# Fitting an antibody to a charged helix and strand edge

How does a binder grip a surface that mixes acids, bases, small hydrophobic patches and exposed backbone? Covering such a surface strips water from its polar groups, which then need new partners. This is the problem posed by an AsnC family transcriptional regulator from Chloroflexota, shown here as what may be a single domain.

Target: MSVKAFILITTKVGKSREVLSRLSEIDSIEAVDSVLGPYDIIAIARANDVNSIGDLVPSMIHPIDGVDRTTTCLSVQKD

Starting antibody Fv: VH: QVQLVQSGAEVKKPGASVKVSCETSGYTNTNRKISWVRQAPGHGLEWMGWIRPSDGETNYAQKLQGRVTMTTDTSTSTAYMELRSLRSDDTAVYYCARQLVLYLALGYWGQGTLVTVSS VL: DIQMTQSPSSVSASVGDRVTITCRASQGIDEELAWFQHKPGKAPKLLIYAADIVKSGVPSRFSGSGSGTDFTLTISSLQPEDFATYYCQQSYNSVGTFGQGTRLEIK

Backbone model:
């Protein structure tokens, strides 16, 4: 069974477009949106298990130049 | 590693149909659109359309509307492009390509399938 | 439909030269433009998307610019492996129209 997560991302000033584009190159990212509010980007990720989601953030997302903070919200809903 | 592996070359007569397959691997996201692009000898790249595997939504190039059908089988991770009523100017290399999440940016490509239409 | 016109249709240049290829859309497409490199016998390769984002793994000598209707691909210092045909592609409203191509010959 796959696991879905919402990854809430703040970016450094002027970096949102670059971060959005780098996220779009990551195969485990299903969707990515620029948003208004306390975060700059919300990404939807899907992986085989929770550990893979946990690895995704430090290995693929935080290294992106311009990422400031992330918050990962695991989905508990099926559908 | 994301891979797109296409079916082999085909030779067809005018009026026939061809169905090219594109087996995808290395990812699970079925919302990534698969585009089909062809190149006739001596010509540039021509976008034919795309299909989204998750819901089967398609968008075909207007020139090919009515002659092309794109389908997927998510159980085999395979996309198909069928072109009907073939003409000699349909001779081309046919590619499948998968988008990145945004912009229909075609980041991954199959190896190409030569389709030759001759009488 | 949106037409994409590339200029020039071909160019000859020497190793080390700076080469500029342009692409014009018949209407505004925001930044929804990609550049591809295509060599005979190989699949096209995505170089740049979103007008100016260089795809991961593409040499930094490739750059893109533009928005709206006028777009540019620049190769800052031409290398022998850059001999190819280059295509722009618009994706406005999820349509994927290509330009007619620009053939780059190295002399």
């Amino acid at each position: 069974m796959s696991v879905k997560a919402f990854i809430l991302i703040t970016t450094k000033v002027g970096k949102s477009r670059e971060v959005l584009s780098r996220l779009s190159e990551i195969d485990s990212i299903e969707a990515v949106d620029s948003v208004l509010g306390p975060y700059d980007i919300i990404a939807i990720a899907r992986a085989n298990d929770v550990n893979s989601i946990g690895d995704l953030v430090p290995s693929m997302i935080h290294p992106i130049d311009g990422v400031d903070r992330t918050t990962t919200c695991l989905s508990v809903q099926k559908d | 590693q994301v891979q797109l592996v296409q079916s082999g070359a085909e030779v067809k007569k005018p009026g026939a149909s061809v169905k090219v397959s594109c087996e995808t691997s290395g990812y699970t996201n079925t919302n990534r659109k698969i585009s089909w692009v062809r190149q006739a000898p001596g010509h540039g790249l021509e976008w034919m359309g795309w299909i989204r595997p998750s819901d089967g939504e398609t968008n075909y190039a207007q020139k090919l509307q009515g002659r092309v059908t794109m389908t997927t089988d998510t159980s085999t991770s395979t996309a198909y492009m069928e072109l009907r009523s073939l003409r000699s100017d349909d001779t081309a290399v046919y590619y499948c390509a998968r988008q990145l999440v945004l912009y229909l940016a075609l980041g991954y490509w199959g190896q190409g399938t030569l389709v030759t239409v001759s009488s | 439909d949106i037409q994409m016109t590339q200029s020039p249709s071909s160019v000859s240049a020497s190793v080390g030269d700076r080469v500029t290829i342009t692409c014009r859309a018949s209407q505004g497409i925001d930044e929804e433009l990609a550049w591809f490199q295509h060599k005979p016998g190989k699949a096209p390769k995505l170089l740049i998307y979103a007008a100016d984002i260089v795809k991961s793994g593409v040499p930094s000598r490739f750059s893109g610019s533009g928005s709206g209707t006028d777009f540019t691909l620049t190769i800052s210092s031409l290398q022998p492996e850059d001999f190819a045909t280059y295509y722009c592609q618009q994706s406005y409203n999820s349509v994927g129209t290509f330009g007619q191509g620009t053939r780059l010959e190295i002399k």

HC and LC mark the antibody's heavy and light chains, each numbered sequentially rather than by an antibody scheme. Every structure and outcome here comes from computation, not from an assay.

The site runs from a target helix (R17 to E25) through a loop (I26 to I29) into a strand (E30 to V32). In the starting model, CDR-L2 and the neighboring LC Y49 lie along the helix, CDR-H3 reaches from helix to strand, and CDR-H1 meets the loop and strand. Each candidate is made from the best design so far, the incumbent, and compared with it.

## Candidate 1

If we swap in HC Y103W/LC I53M, does the predicted hold on the target change?

Yes, it improves. In CDR-H3, HC Y103 only grazes target L20, whereas the larger tryptophan rests against target S21. In CDR-L2, LC I53 lies against target R17 and S21, while methionine covers E18, S21 and R22. Its flexible, unbranched chain may suit the hydrocarbon stems of those charged residues. The replacements share the credit, and both carry forward.

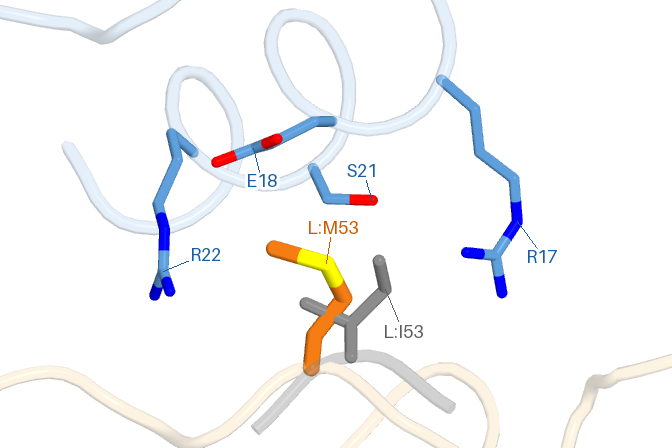
LC I53M beside target R17, E18, S21 and R22, with the old side chain gray, the new one orange and target residues blue, as in all close-ups. Throughout, dashed lines are the polar contacts of just the one model drawn; only those that persist from model to model count as bonds in the text.

## Candidate 2

Compare HC G107Q/LC V54L with the incumbent: which is predicted to bind more tightly?

Neither; they look equivalent. Glutamine gives HC 107, previously without a steady contact, a hydrogen bond to the backbone of target E25. LC 54 bonds to target R22 through its own backbone, which leucine does as well as valine. HC Y108 and LC K55 settle against target D27 and E25 respectively, but HC W103 leaves S21. Gains and loss may offset each other, and the incumbent stays.

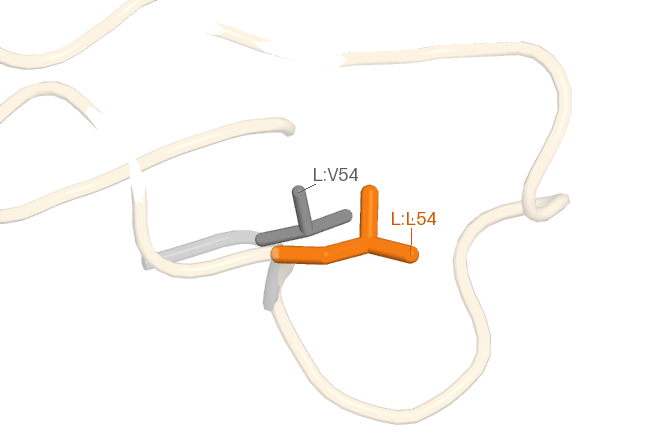
LC V54L, with no target residue close enough to be drawn.

## Candidate 3

Would HC N31S/HC G107Q/LC K55L be expected to bind better or worse than the incumbent?

Better. HC N31 in CDR-H1 only brushes target E30, but the shorter serine hydrogen-bonds to its backbone. LC K55, marginally in touch with target R22 and E25, becomes a leucine that nestles against E25, perhaps covering its stem without burying another charge. HC Q107 merely skims E25 and D27 this time, and HC Y108 gains contact with D27. No replacement is isolated, and all three carry forward.

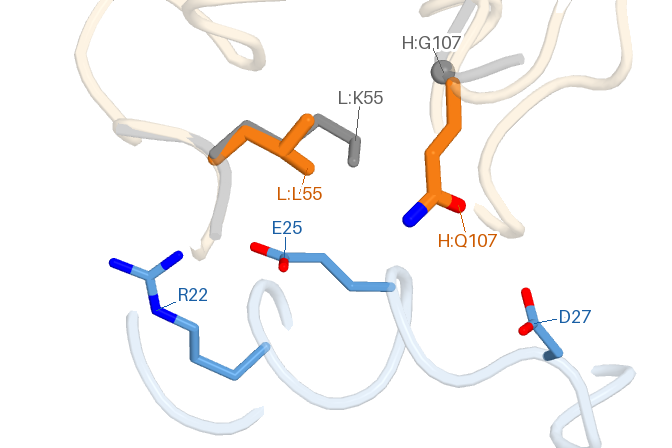
LC K55L and HC G107Q with target R22, E25 and D27.

## Candidate 4

Is it true that HC S54A/HC L106G and the incumbent are predicted to bind about equally?

No, the candidate is predicted to bind better. Neither HC 54 in CDR-H2 nor HC 106 in CDR-H3 has a steady target contact before or after, so direct contacts cannot explain it. Nearby, HC Q107 now lies against target E25 and bonds to its backbone, while HC Y108 lets go of D27. Glycine may free the loop to reposition its neighbor. Both replacements carry forward.

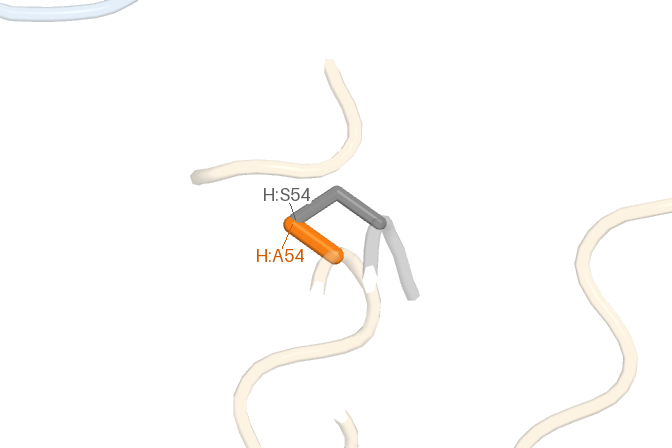
HC S54A, with no target residue near enough to appear.

## Candidate 5

Can you tell whether predicted binding gets worse or better with HC Y27R/LC Y49F?

Worse, most likely. The framework residue LC Y49 lies over target S21 and E25, hydrogen-bonding to the S21 backbone and to E25. Phenylalanine keeps the ring contacts but, lacking the hydroxyl, loses both bonds, a plausible cause. Arginine turns HC 27's faint contact with target D27 into packing against D27 and S28, and HC S31 and Y108 also gain contacts. These do not compensate, and the incumbent stays.

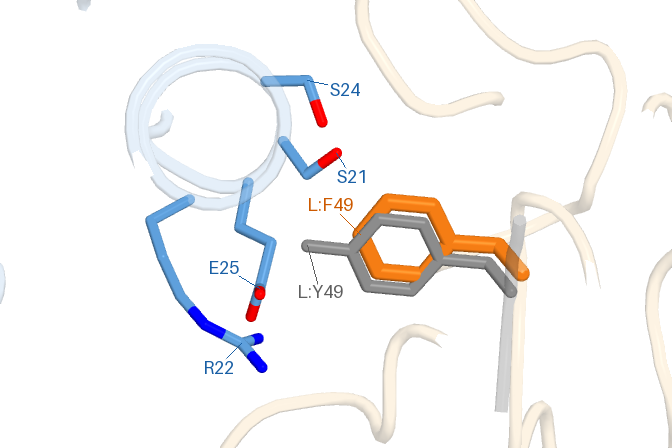
LC Y49F with target S21, R22, S24 and E25.

## Candidate 6

Would one anticipate HC Y108D/LC S56R to bind less well than the incumbent?

Yes, weaker binding is predicted. HC Y108 hardly meets target D27, and aspartate there puts two negative charges close together. LC S56 bonds to target E25 through both backbone and side chain. Arginine keeps only the backbone bond, forming no salt bridge despite its charge. Contact with target E30 also passes from HC N29 to S31. Repulsion and the lost bond may both matter, and neither replacement is kept.

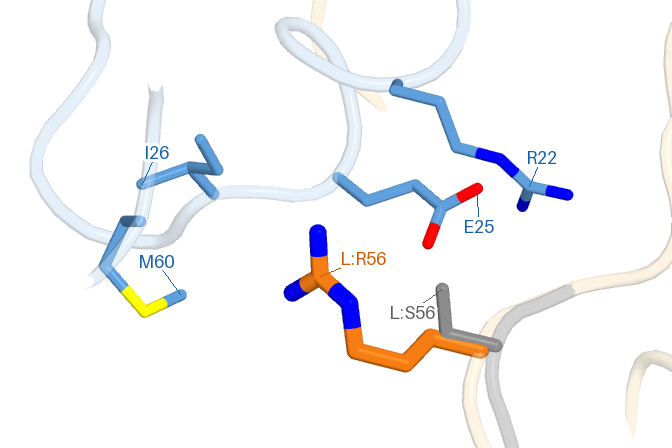
LC S56R with target R22, E25, I26 and M60.

## Candidate 7

With HC Q107D/LC M53I/LC V54L swapped in, does the modelled hold on the target differ?

Yes, it is far weaker. HC 107 loses both its packing and its backbone bond at target E25. Aspartate is shorter than glutamine, cannot donate that bond and brings negative charge toward an acidic patch. Isoleucine returns LC 53 to target R17 and S21, giving up E18 and R22. LC L54 keeps the backbone bond to R22, and LC S56 adds a bond there. The first two replacements are the likelier causes, and the incumbent stays.

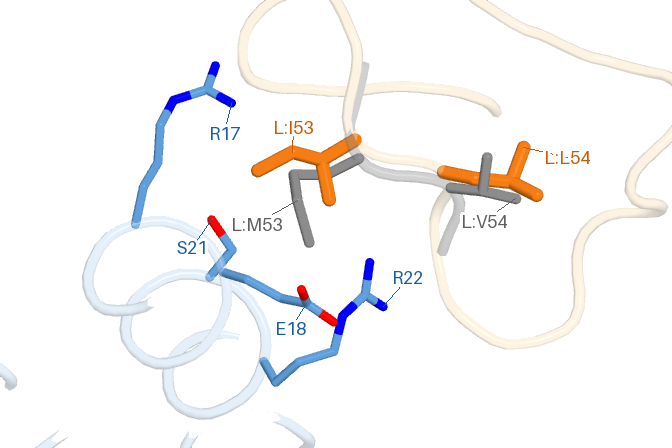
LC M53I and LC V54L with target R17, E18, S21 and R22.

## Candidate 8

Which has the tighter predicted binding, HC N29R/LC M53Q or the incumbent?

The incumbent, which stays. HC N29 rests against target E30, but arginine finds no steady partner, even with that acid nearby. Glutamine at LC 53 touches and hydrogen-bonds to target S21, yet abandons methionine's contacts with E18 and R22. Although LC Y49 gains a bond to R22, the new polar links apparently do not repay the lost packing.

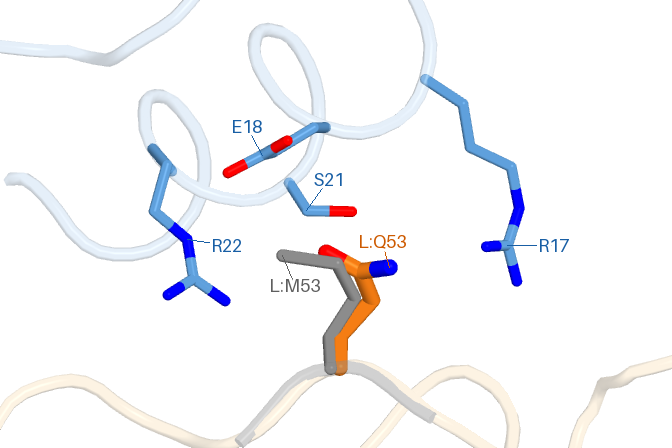
LC M53Q with target R17, E18, S21 and R22.

## Candidate 9

Is HC L102Y/LC M53I expected to bind better or worse than the incumbent?

Worse. HC L102 in CDR-H3 bridges target L20 and V32, a hydrophobic patch between helix and strand, whereas tyrosine reaches only L20. LC 53 shrinks from three helix contacts to S21 alone, and HC V2 loses target D27. Both replacements reduce coverage, so either could be responsible. Neither is kept.

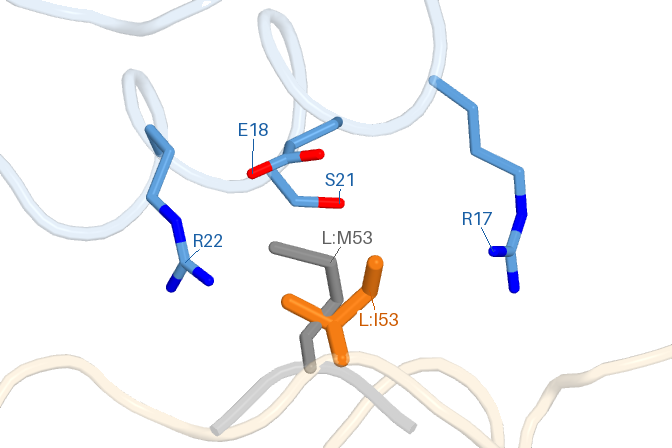
LC M53I with target R17, E18, S21 and R22.

## Candidate 10

True or false: HC L102Y/LC V54L and the incumbent have about equal predicted binding?

False; the candidate is predicted to be weaker and is set aside. Tyrosine now touches both target L20 and V32, and LC 54 keeps its backbone bond to R22. The losses lie elsewhere, as HC V2 leaves target D27 and HC Q107 stops packing against E25. Since both L102Y candidates fall behind and lose the V2 contact, the bulky ring may shift how the heavy chain sits, though it is never tested alone.

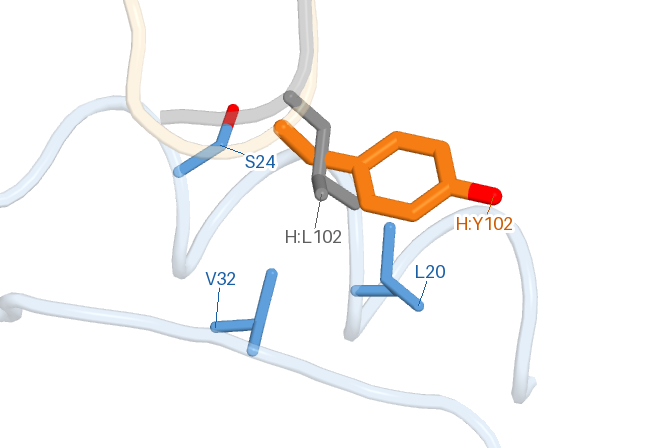
HC L102Y with target L20, S24 and V32.

## Candidate 11

Does predicted binding get worse or better with HC Y27R/R32Y/L102P?

Far worse, and the incumbent stays. The model cannot place this candidate reliably, so only the old contacts are informative. HC Y27 is peripheral to target D27, but HC R32 bonds to the backbone of target I26 and I29, and HC L102 covers L20 and V32. Tyrosine probably cannot match arginine's several hydrogen-bond donors, and proline may distort CDR-H3.

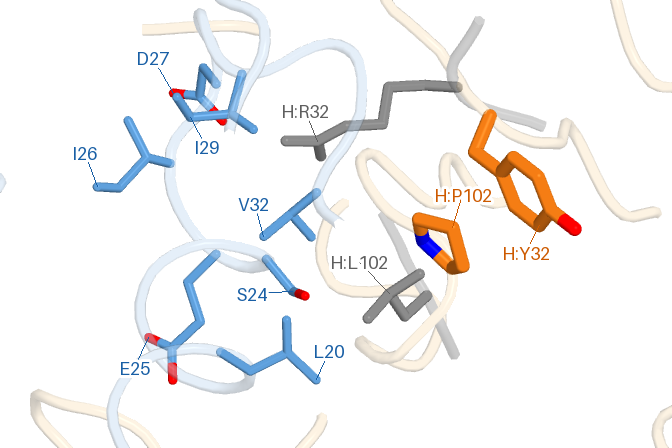
HC R32Y and L102P, laid onto the incumbent's pose, with target L20, S24, E25, I26, D27, I29 and V32.

## Candidate 12

Should we expect HC V101R/LC E31K to bind less well than the incumbent?

Yes, the prediction is weaker binding. HC V101 makes a backbone-to-backbone bond with target S24 and fits against S24, I29 and A31. Arginine keeps most of this and adds a bond to the E30 backbone, but loses I29. In CDR-L1, LC E31 only skirts target R17, and lysine puts a like charge beside it. Poorer fit, repulsion or both may be responsible, and neither replacement is kept.

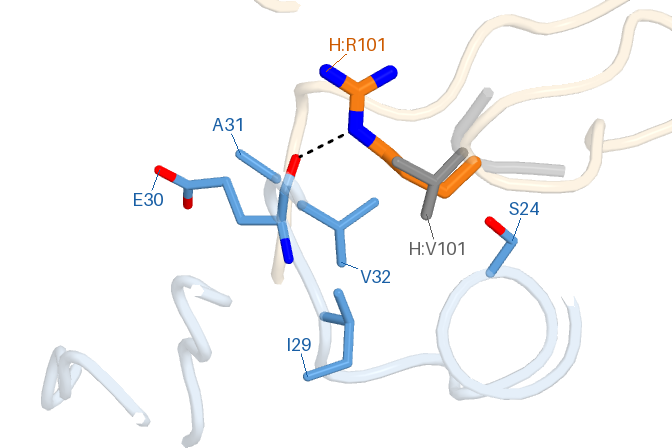
HC V101R with target S24, I29, E30, A31 and V32.

## Candidate 13

If HC R98K/LC Y49R goes in, does the predicted grip change?

Yes, it weakens greatly. HC R98 forms a salt bridge with target D27. Lysine has the same charge but no steady contact, suggesting that arginine's reach and forked head matter. Arginine at LC 49 still touches and bonds to target S21, but loses tyrosine's hold on E25, while LC M53 slips off R22. New D27 contacts from HC Y27 and Y108 do not make up the difference, and the incumbent stays.

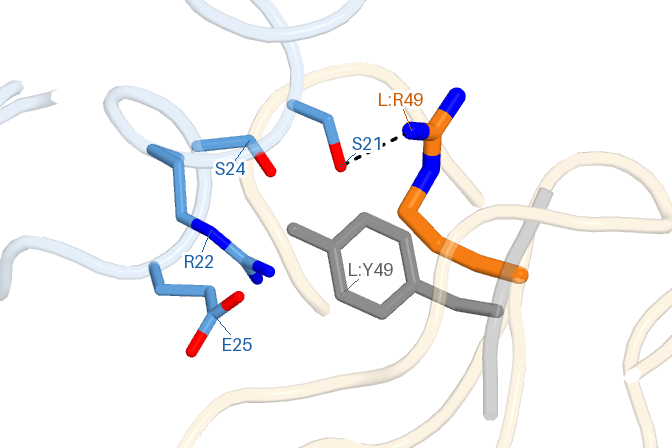
LC Y49R with target S21, R22, S24 and E25.

## Candidate 14

Between HC N29Y/L100F/L102T and the incumbent, which is modelled as the tighter binder?

The incumbent, so it stays. Tyrosine at HC 29 loses target E30, though HC S31 picks it up. Phenylalanine extends HC 100's contact from target E25 to S24 as well. Threonine at HC 102 trades the L20 and V32 patch for a hydrogen bond to S24. Between them, HC V101 loses its S24 backbone bond and its I29 contact, and HC Q107 no longer packs against E25. The loop seems less well seated, despite a new bond from HC Y108 to D27.

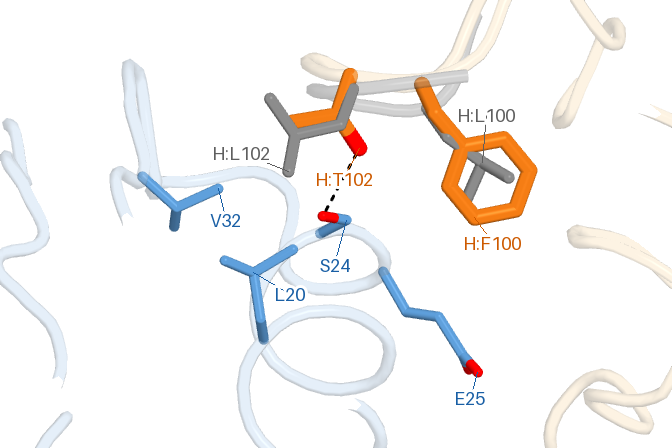
HC L102T and L100F with target L20, S24, E25 and V32.

## Candidate 15

Would HC N29F/R32N/L100G be predicted to bind better or worse than the incumbent?

Far worse. All three positions lose steady contact: HC 29 with target E30, HC 32 with the I26 and I29 backbone, and HC 100 with E25. Asparagine is probably too short to stand in for arginine, and glycine has no side chain to pack. HC V101 also loses its S24 backbone bond and its I29 and A31 contacts, touching E30 instead. HC Y108 engages D27, but the incumbent stays.

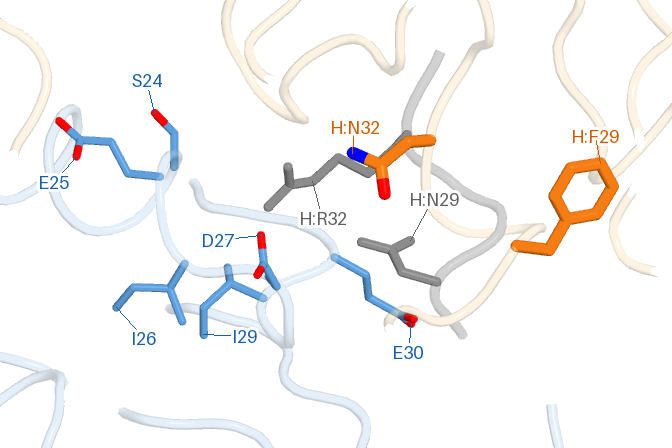
HC R32N and N29F with target S24, E25, I26, D27, I29 and E30.

## What this target wants from a binder

The best design is candidate 4, which carries HC N31S/S54A/Y103W/L106G/G107Q and LC I53M/K55L. Its modelled interface is confident and its predicted binding far better than the starting design's, although HC S31 and W103 do not retain their earlier contacts.

Final design: VH: QVQLVQSGAEVKKPGASVKVSCETSGYTNTSRKISWVRQAPGHGLEWMGWIRPADGETNYAQKLQGRVTMTTDTSTSTAYMELRSLRSDDTAVYYCARQLVLWLAGQYWGQGTLVTVSS VL: DIQMTQSPSSVSASVGDRVTITCRASQGIDEELAWFQHKPGKAPKLLIYAADMVLSGVPSRFSGSGSGTDFTLTISSLQPEDFATYYCQQSYNSVGTFGQGTRLEIK

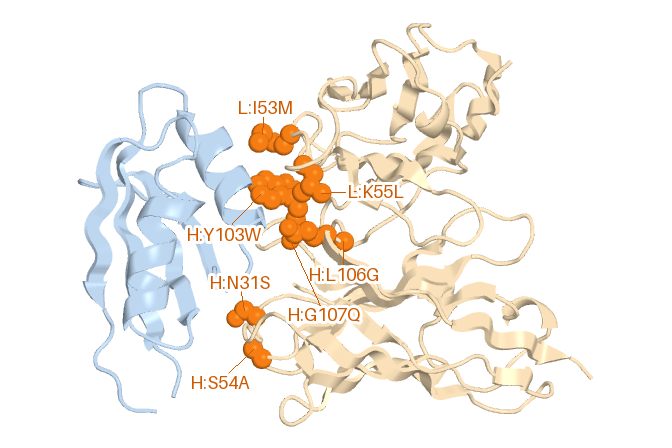
The final complex, with the target pale blue, the binder pale orange and side chains that differ from the start as orange spheres.

Because replacements always come in groups, preferences at single positions remain inferences. Along the target helix, the predictions favor flexible hydrophobic cover from LC M53 and a ring with a hydroxyl at LC Y49, while LC D52 pairs with target R17. Target E25 is a hub, flanked by HC L100 and LC L55 and hydrogen-bonded by the neutral donors LC Y49, LC S56 and HC Q107.

At the target loop, they favor two arginines, HC R98 for the D27 salt bridge and HC R32 for the I26 and I29 backbone. Toward the strand, they favor compact side chains: HC V101 against target S24, I29 and A31, HC L102 across L20 and V32, and HC N29 beside E30. Glycine at HC 106 may help indirectly.

The predictions argue against acids near target E25 and D27, a positive charge at LC 31 beside R17, bulky residues at HC 29, 101 and 102, and trading hydrophobic cover for a lone hydrogen bond. Opposite charge alone is no guide, since arginines at HC 29, LC 49 and LC 56 all form no salt bridge with the nearby acids.